Client: How does a nanobody grip a site where acidic and basic side chains mingle with exposed backbone and hydrophobic patches? My target is a Cro/Cl family transcriptional regulator from an Actinomycetota bacterium.

Target: MNLAACVNGARRDESVARLRRALAIRAMAANGMSQQAIARELGVSQPAVSQALAASARVSGLDLELVLEAVSPVLKVVAEQRGFSDLAVFGSVARGEAGPESDVDLIVRPPSDAQIADMVSLAQIFSEIVGRHVDVISYGALKEGVDDDIRSEMVRL

Starting nanobody: QVQLVESGGGLVQAGGSLRLSCAASGSDFDVQPMGWYRQAPGKQREVVATSNDDGVTRYADSVKGRFTISRDNDKNTVDLQMNNLKPEDTADYYCRAAIRRPGRLPRIYWGQGTQVTVSS

This is the structural model for those sequences.
Amino acid sequence: MNLAACVNGARRDESVARLRRALAIRAMAANGMSQQAIARELGVSQPAVSQALAASARVSGLDLELVLEAVSPVLKVVAEQRGFSDLAVFGSVARGEAGPESDVDLIVRPPSDAQIADMVSLAQIFSEIVGRHVDVISYGALKEGVDDDIRSEMVRL
Amino acid sequence: QVQLVESGGGLVQAGGSLRLSCAASGSDFDVQPMGWYRQAPGKQREVVATSNDDGVTRYADSVKGRFTISRDNDKNTVDLQMNNLKPEDTADYYCRAAIRRPGRLPRIYWGQGTQVTVSS
């Protein structure tokens, strides 16, 4: 690695961090917090919250790999707050073949008492946060021998 | 710093064999899917074979029965044994892995590629 690569790496890290902050704020709003409540929780001004939400509206036009790197910790927190664990990605994203308009395919481990509605609700809030369609399946839906393509490519987040 | 180091490419006559090897160099990381991709001139990069850390594998239809992927989780290596090579297998072959460092998110890494040329 040379010094130019160090600079370029740092520039990417800054982009990821900025986007993650905006997506985390978007997740707070998707969970029902008002912009005033978000501002109070974060110790920032309400205009700063509004600006972050406006910036996050363009997520669907960004490089999906960048979005995933930024959004993954946010999605993990949202999942954990609802009792889900072991979040993973599969499909075109996991294969590095995703384009700007690709769907995001995720796998989760639901809590033992989860209902179908809990899975639907999780997929809906994930889609709202990511700004594009998110499909969510459970590990229990994967069958050995049948879903080997998913199992061979999935990436735990 | 994590690097994927490839080896084993070269020139071989049709019907011959080559073995590609890829190692994830560095320390204190968790390697998840590892696999081989290839790109021929003027074509899109395509998956050849993948292996996750639980041993589940998948092959492209065009290489089934001729190529074998094998993985060593202790050494973080993945090898691709390529038998009965055909001119259409000529491509740059790339190792790819999803690697997680402690306290970090998994990231996708690519090797620099190794050229395989199969002469008729």

Consultant: Every structure here, and every verdict on binding, is computed rather than measured. Numbering runs sequentially along each chain, without an antibody scheme. Each round mutates the reference, meaning the best design so far.

Client: The binder's Thr50, in CDR2, hydrogen-bonds to target Ser152. Does Thr50Asp outperform the starting reference?

Consultant: No, it is predicted to underperform, and no reliable pose emerges. A carboxylate may be unwelcome near target Glu153.

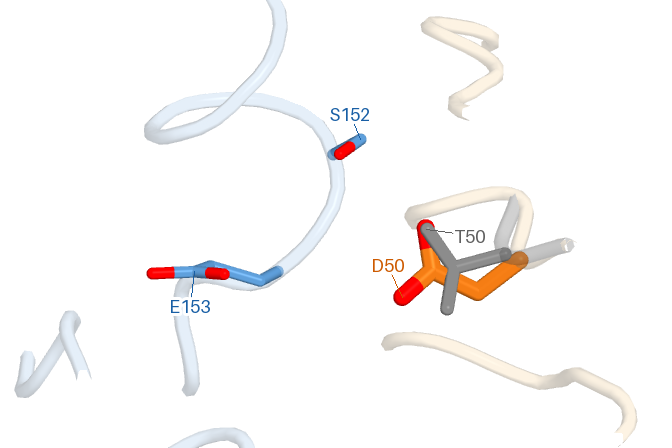
Thr50Asp is overlaid on the earlier pose, with the old side chain gray, the new one orange, and target Ser152 and Glu153 blue. Here and below, any dashes link polar atoms that lie close in one sampled model; the text goes by what most predictions agree on, which may be fewer bonds.

Client: Pro33, in CDR1, rests against target Glu153 and Val155. Is Pro33Glu deleterious to binding?

Consultant: Yes, it is predicted to be deleterious. Its placement is uncertain, but repulsion from target Glu153 is a plausible cause.

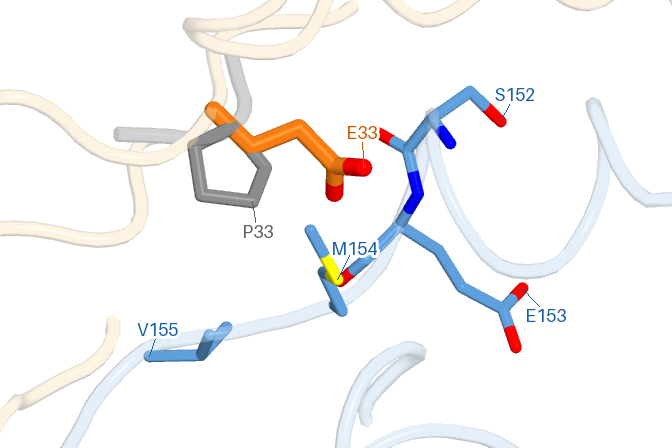
Pro33Glu is overlaid on the earlier pose beside target Glu153 and Val155.

Client: Ser51, in CDR2, only grazes target Ser152. Does Ser51Gly bind less or more avidly?

Consultant: About equally avidly, by prediction, so the reference stays. Glycine is just as marginal a contact, suggesting that the hydroxyl contributes little.

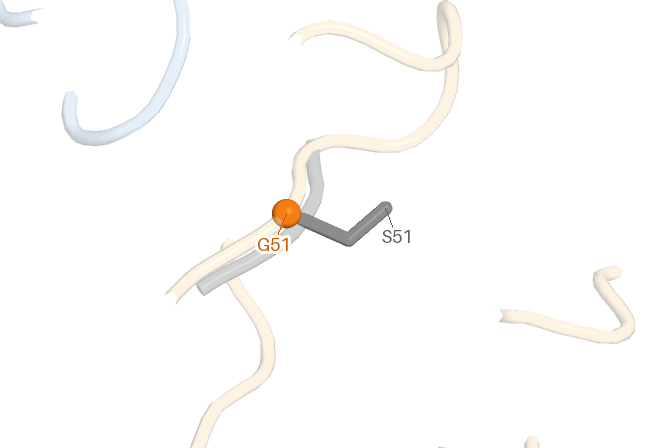
Ser51Gly is shown with no target residue close enough to draw.

Client: Back at Pro33, against target Glu153 and Val155, would the nanobody bind better or worse after Pro33Asp?

Consultant: Worse, the prediction says, again without a dependable pose. A shorter acid probably faces the same repulsion.

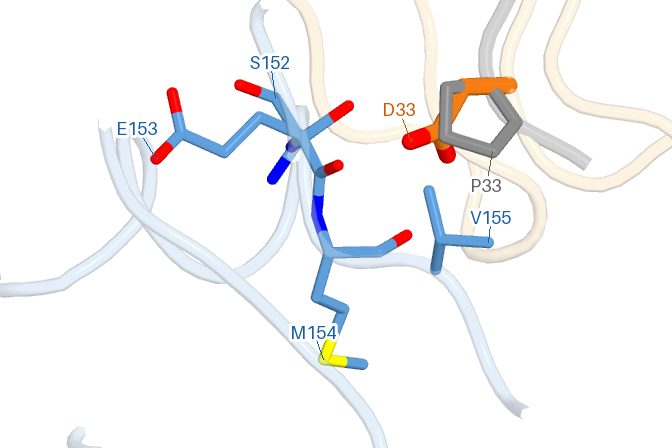
Pro33Asp is overlaid on the earlier pose beside target Glu153 and Val155.

Client: Arg104, in CDR3, makes no lasting contact with the target. Is binding increased, decreased or unchanged by Arg104Gly?

Consultant: Predicted binding is greatly increased, and this becomes the reference. Glycine has no steady partner either, but binder Pro33 now meets target Met154, and binder Arg58 forms a salt bridge with target Asp149. Binder Arg100 also approaches the like-charged target Lys76. Contacts at the mutated position cannot explain the gain; perhaps glycine's backbone freedom lets the loop settle better.

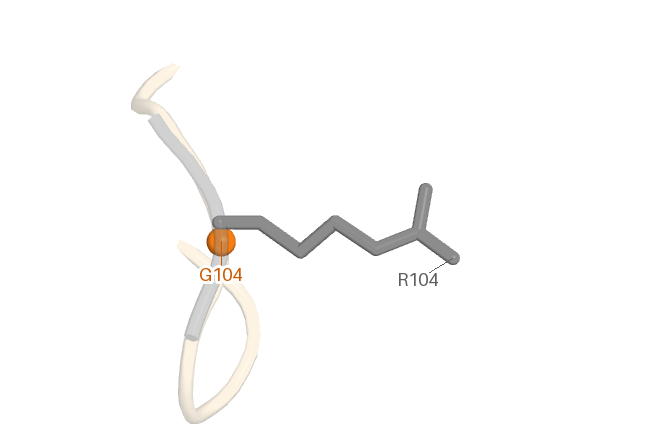
Arg104Gly is shown with no target residue close enough to draw.

Client: Arg100, in CDR3, lies near target Lys76 and hydrogen-bonds to the backbone of target Arg156 and Leu157. Would ordering Arg100Ser give me a better binder?

Consultant: No, a worse binder is expected. Serine holds nothing steadily, and the losses elsewhere include binder Tyr37's hydrogen bond to the backbone of target Arg95. Arginine's reach apparently outweighs the nearby like charge.

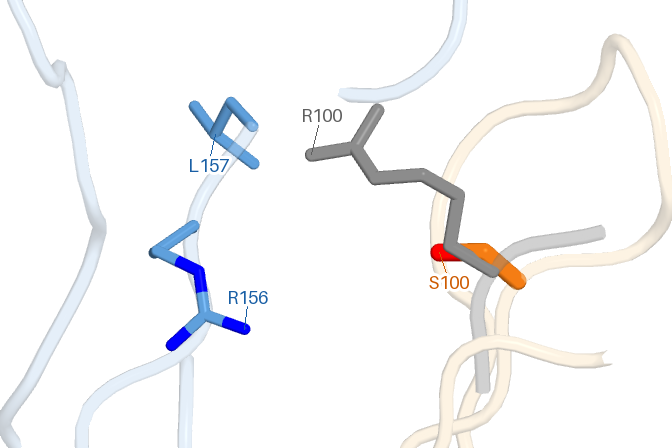
Arg100Ser is shown with target Arg156 and Leu157.

Client: Arg96, in CDR3, hydrogen-bonds to target Ala94's backbone and leans on target Arg95. Does Arg96Trp outperform the reference?

Consultant: No, it underperforms badly in the prediction, with no trustworthy pose. A bulky, rigid ring probably cannot reproduce arginine's approach to that backbone.

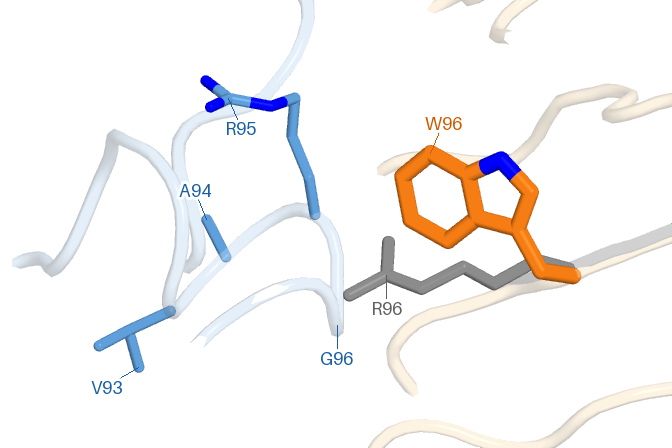
Arg96Trp is shown with target Val93, Ala94, Arg95 and Gly96.

Client: Binder Pro33 now touches target Glu153, Met154 and Val155. Is Pro33Arg deleterious?

Consultant: Yes, severely so by prediction, and its placement is unresolved. Since both acids also lose, simple charge pairing seems insufficient here. Partly burying either charge may be costly, and arginine adds considerable bulk.

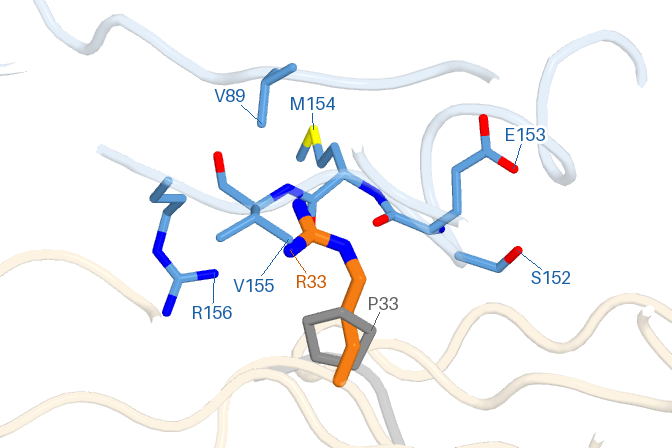
Pro33Arg is overlaid on the earlier pose beside target Glu153, Met154 and Val155.

Client: Arg58, in CDR2, forms salt bridges with target Asp149 and Glu153, though it lies near target Arg95. Does Arg58Ile bind less or more avidly?

Consultant: Less avidly, as modelled. Isoleucine touches target Asp148, Asp149 and Ser152, but the pose shifts and binder Asp30 loses its salt bridge to target Arg156. A hydrocarbon is probably a poor substitute for a cation on this acidic patch.

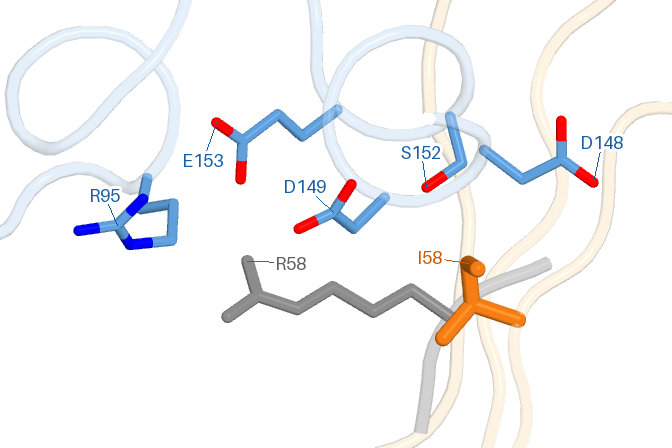
Arg58Ile is shown with target Arg95, Asp148, Asp149, Ser152 and Glu153.

Client: Pro106, in CDR3, sits against target Val155 and Leu157. Would binding be better or worse after Pro106Phe?

Consultant: Better, by prediction, so it joins Arg104Gly in the reference. Phenylalanine keeps both contacts and reaches target Leu68 and Glu69. Binder Arg96 gains a salt bridge with target Glu65, while binder Thr50 loses its hydrogen bond. Either fuller hydrophobic coverage or release from proline's backbone constraint could help.

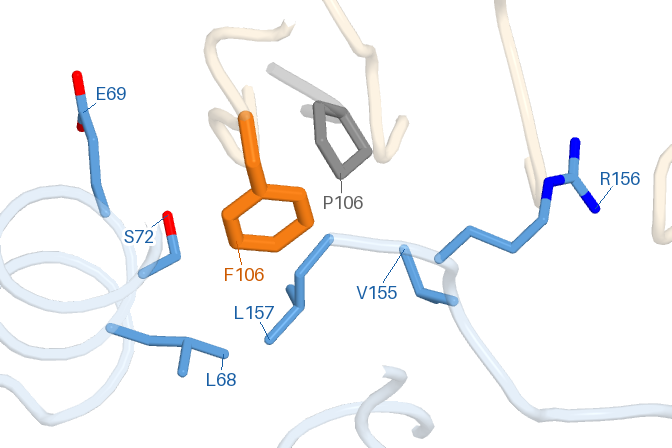
Pro106Phe is shown with target Leu68, Glu69, Val155 and Leu157.

Client: With that ring spanning target Leu68, Glu69, Val155 and Leu157, how would you classify Phe106Val?

Consultant: Computed binding is essentially unchanged, and Phe106 stays. Valine retains only target Leu157, although binder Leu105 gains contact with target Pro73. The ring's extra reach therefore looks dispensable, and replacing proline may be what matters.

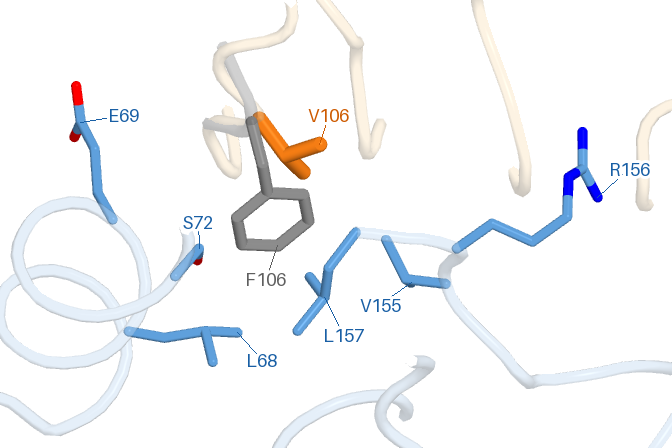
Phe106Val is shown with target Leu68, Glu69, Val155 and Leu157.

Client: Val56, in CDR2, rests on target Ser152. Would ordering Val56His give me a better binder?

Consultant: No, a worse one is predicted. Histidine touches target Asp148 and Arg151 as well, but binder Asn52 loses its hydrogen bond to target Ser152's backbone. The larger ring may gain its contacts at a neighbour's expense.

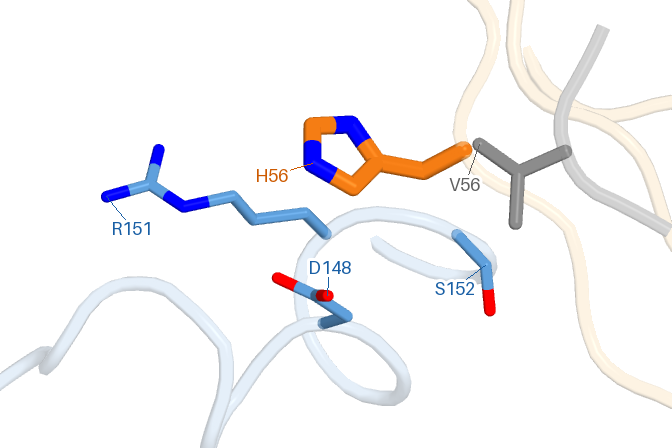
Val56His is shown with target Asp148, Arg151 and Ser152.

Client: Ile108, in CDR3, lies against target Glu65. Does Ile108Lys outperform the reference?

Consultant: No, it is predicted to underperform by a wide margin. Rather than pairing with the glutamate, lysine hydrogen-bonds to target Val93's backbone and touches target Ala94. Binder Asp30, Tyr37 and Asn52 each lose an interaction. A new cation where binder Arg96 already engages the target may unsettle the interface.

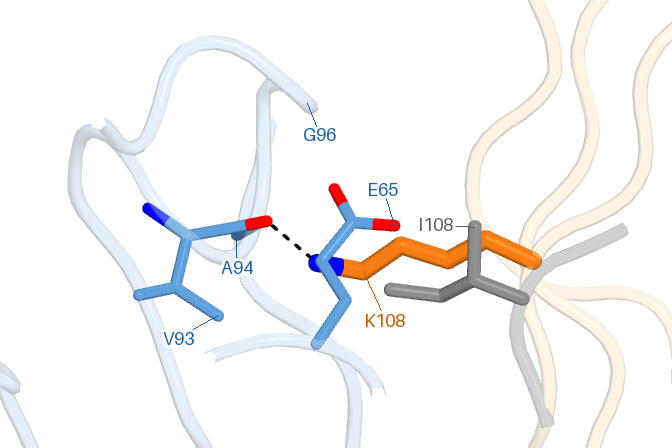
Ile108Lys is shown with target Glu65, Val93 and Ala94.

Client: In the present reference, binder Pro33 touches only target Val155. Is Pro33Leu deleterious?

Consultant: No, it is predicted to be advantageous, and it enters the reference. Leucine lies against target Glu153 instead, while binder Arg107 loses a salt bridge to target Asp13. An uncharged side chain may fill this space without the cost of burying a charge, though the charged variants come from earlier references.

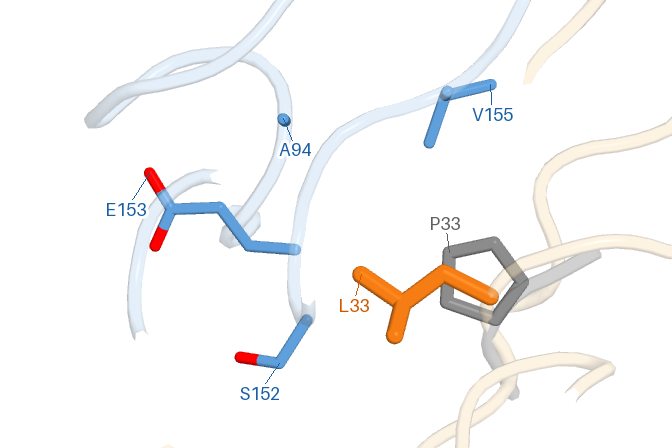
Pro33Leu is shown with target Ala94, Ser152, Glu153 and Val155.

Client: Ala98, in CDR3, contacts target Val155. Does Ala98Pro bind less or more avidly?

Consultant: About equally avidly, as computed, so alanine stays. Proline keeps the same contact, suggesting that either small nonpolar residue serves.

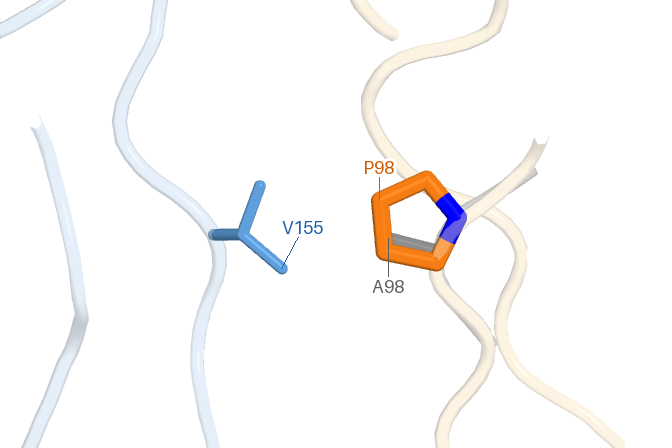
Ala98Pro is shown with target Val155.

Client: Asp53, in CDR2, forms a salt bridge with target Arg156. Would binding be better or worse after Asp53Glu?

Consultant: Neither; it is expected to be similar, and aspartate stays. Glutamate finds no steady partner, so this bridge seems expendable, perhaps because binder Asp30 also pairs with that arginine.

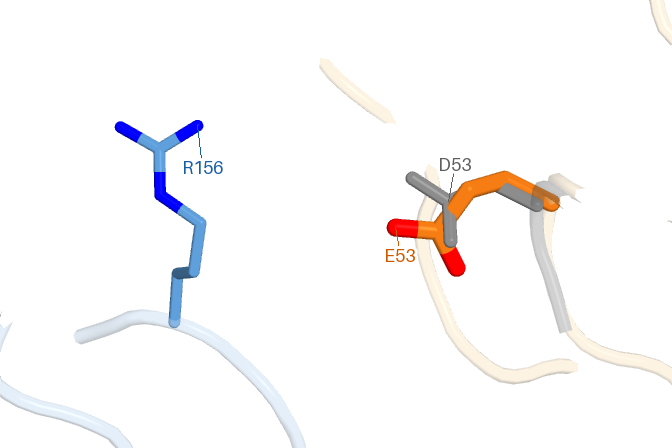
Asp53Glu is shown with target Arg156.

Client: Arg107, in CDR3, forms a salt bridge with target Glu69 while brushing the like-charged target Arg12. How would you classify Arg107Lys?

Consultant: Predicted binding is about unchanged, and the reference holds. Lysine still touches target Glu69 and stays near target Arg12, but lacks the bridge. The neighbouring positive charge may limit what that bridge is worth.

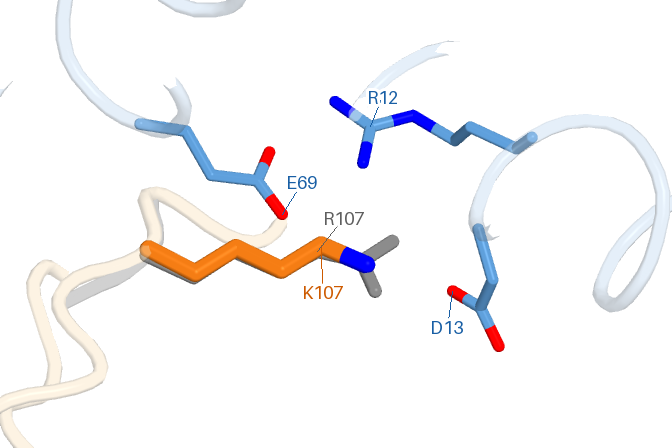
Arg107Lys is shown with target Arg12, Asp13 and Glu69.

Client: Gln32, in CDR1, touches target Val155 and hydrogen-bonds to both the backbone and side chain of target Arg156. Would ordering Gln32Trp give me a better binder?

Consultant: No, a far worse binder is predicted. Tryptophan keeps only the valine contact, and binder Asp30 and Asp53 both lose their salt bridges to target Arg156. The ring probably disrupts the whole polar network around that arginine.

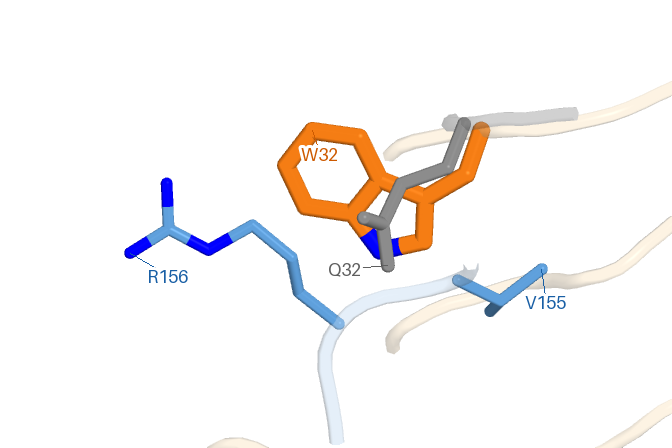
Gln32Trp is shown with target Val155 and Arg156.

Client: Which design comes out best overall?

Consultant: Pro33Leu/Arg104Gly/Pro106Phe, which has a confidently modelled interface and is predicted to bind far better than the start.

Final nanobody: QVQLVESGGGLVQAGGSLRLSCAASGSDFDVQLMGWYRQAPGKQREVVATSNDDGVTRYADSVKGRFTISRDNDKNTVDLQMNNLKPEDTADYYCRAAIRRPGGLFRIYWGQGTQVTVSS

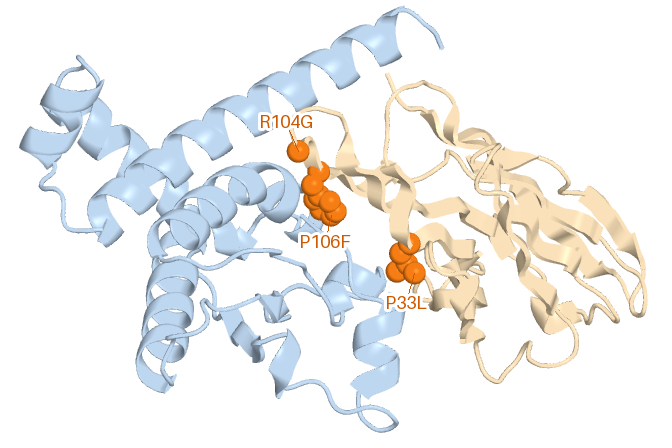
The final complex has the target pale blue, the binder pale orange, and side chains that differ from the start as orange spheres.

Client: What does this target want from a binder?

Consultant: The predictions favor polar anchors combined with nonpolar packing. On the binder, keep Gln32 for hydrogen bonds to target Arg156, and Arg58 for the target's acidic Asp149 and Glu153. Keep binder Arg96 and Arg100 too, since these long hydrogen-bond donors reach the target's backbone around Ala94 and Leu157, respectively.

Around those anchors, they favor leucine at binder position 33, compact valine at 56, isoleucine at 108, and phenylalanine or valine at 106. Glycine at 104 gives the largest predicted gain, possibly through loop shape, and in the final design its backbone hydrogen-bonds to target Lys76. Binder positions 51, 53, 98 and 107 tolerate the modest mutations tried.

The predictions argue against either charge at binder position 33, aspartate at 50, histidine at 56, lysine at 108, and tryptophan in place of the anchors at 32 and 96. They favor preserving the existing polar network over simply touching more of the target.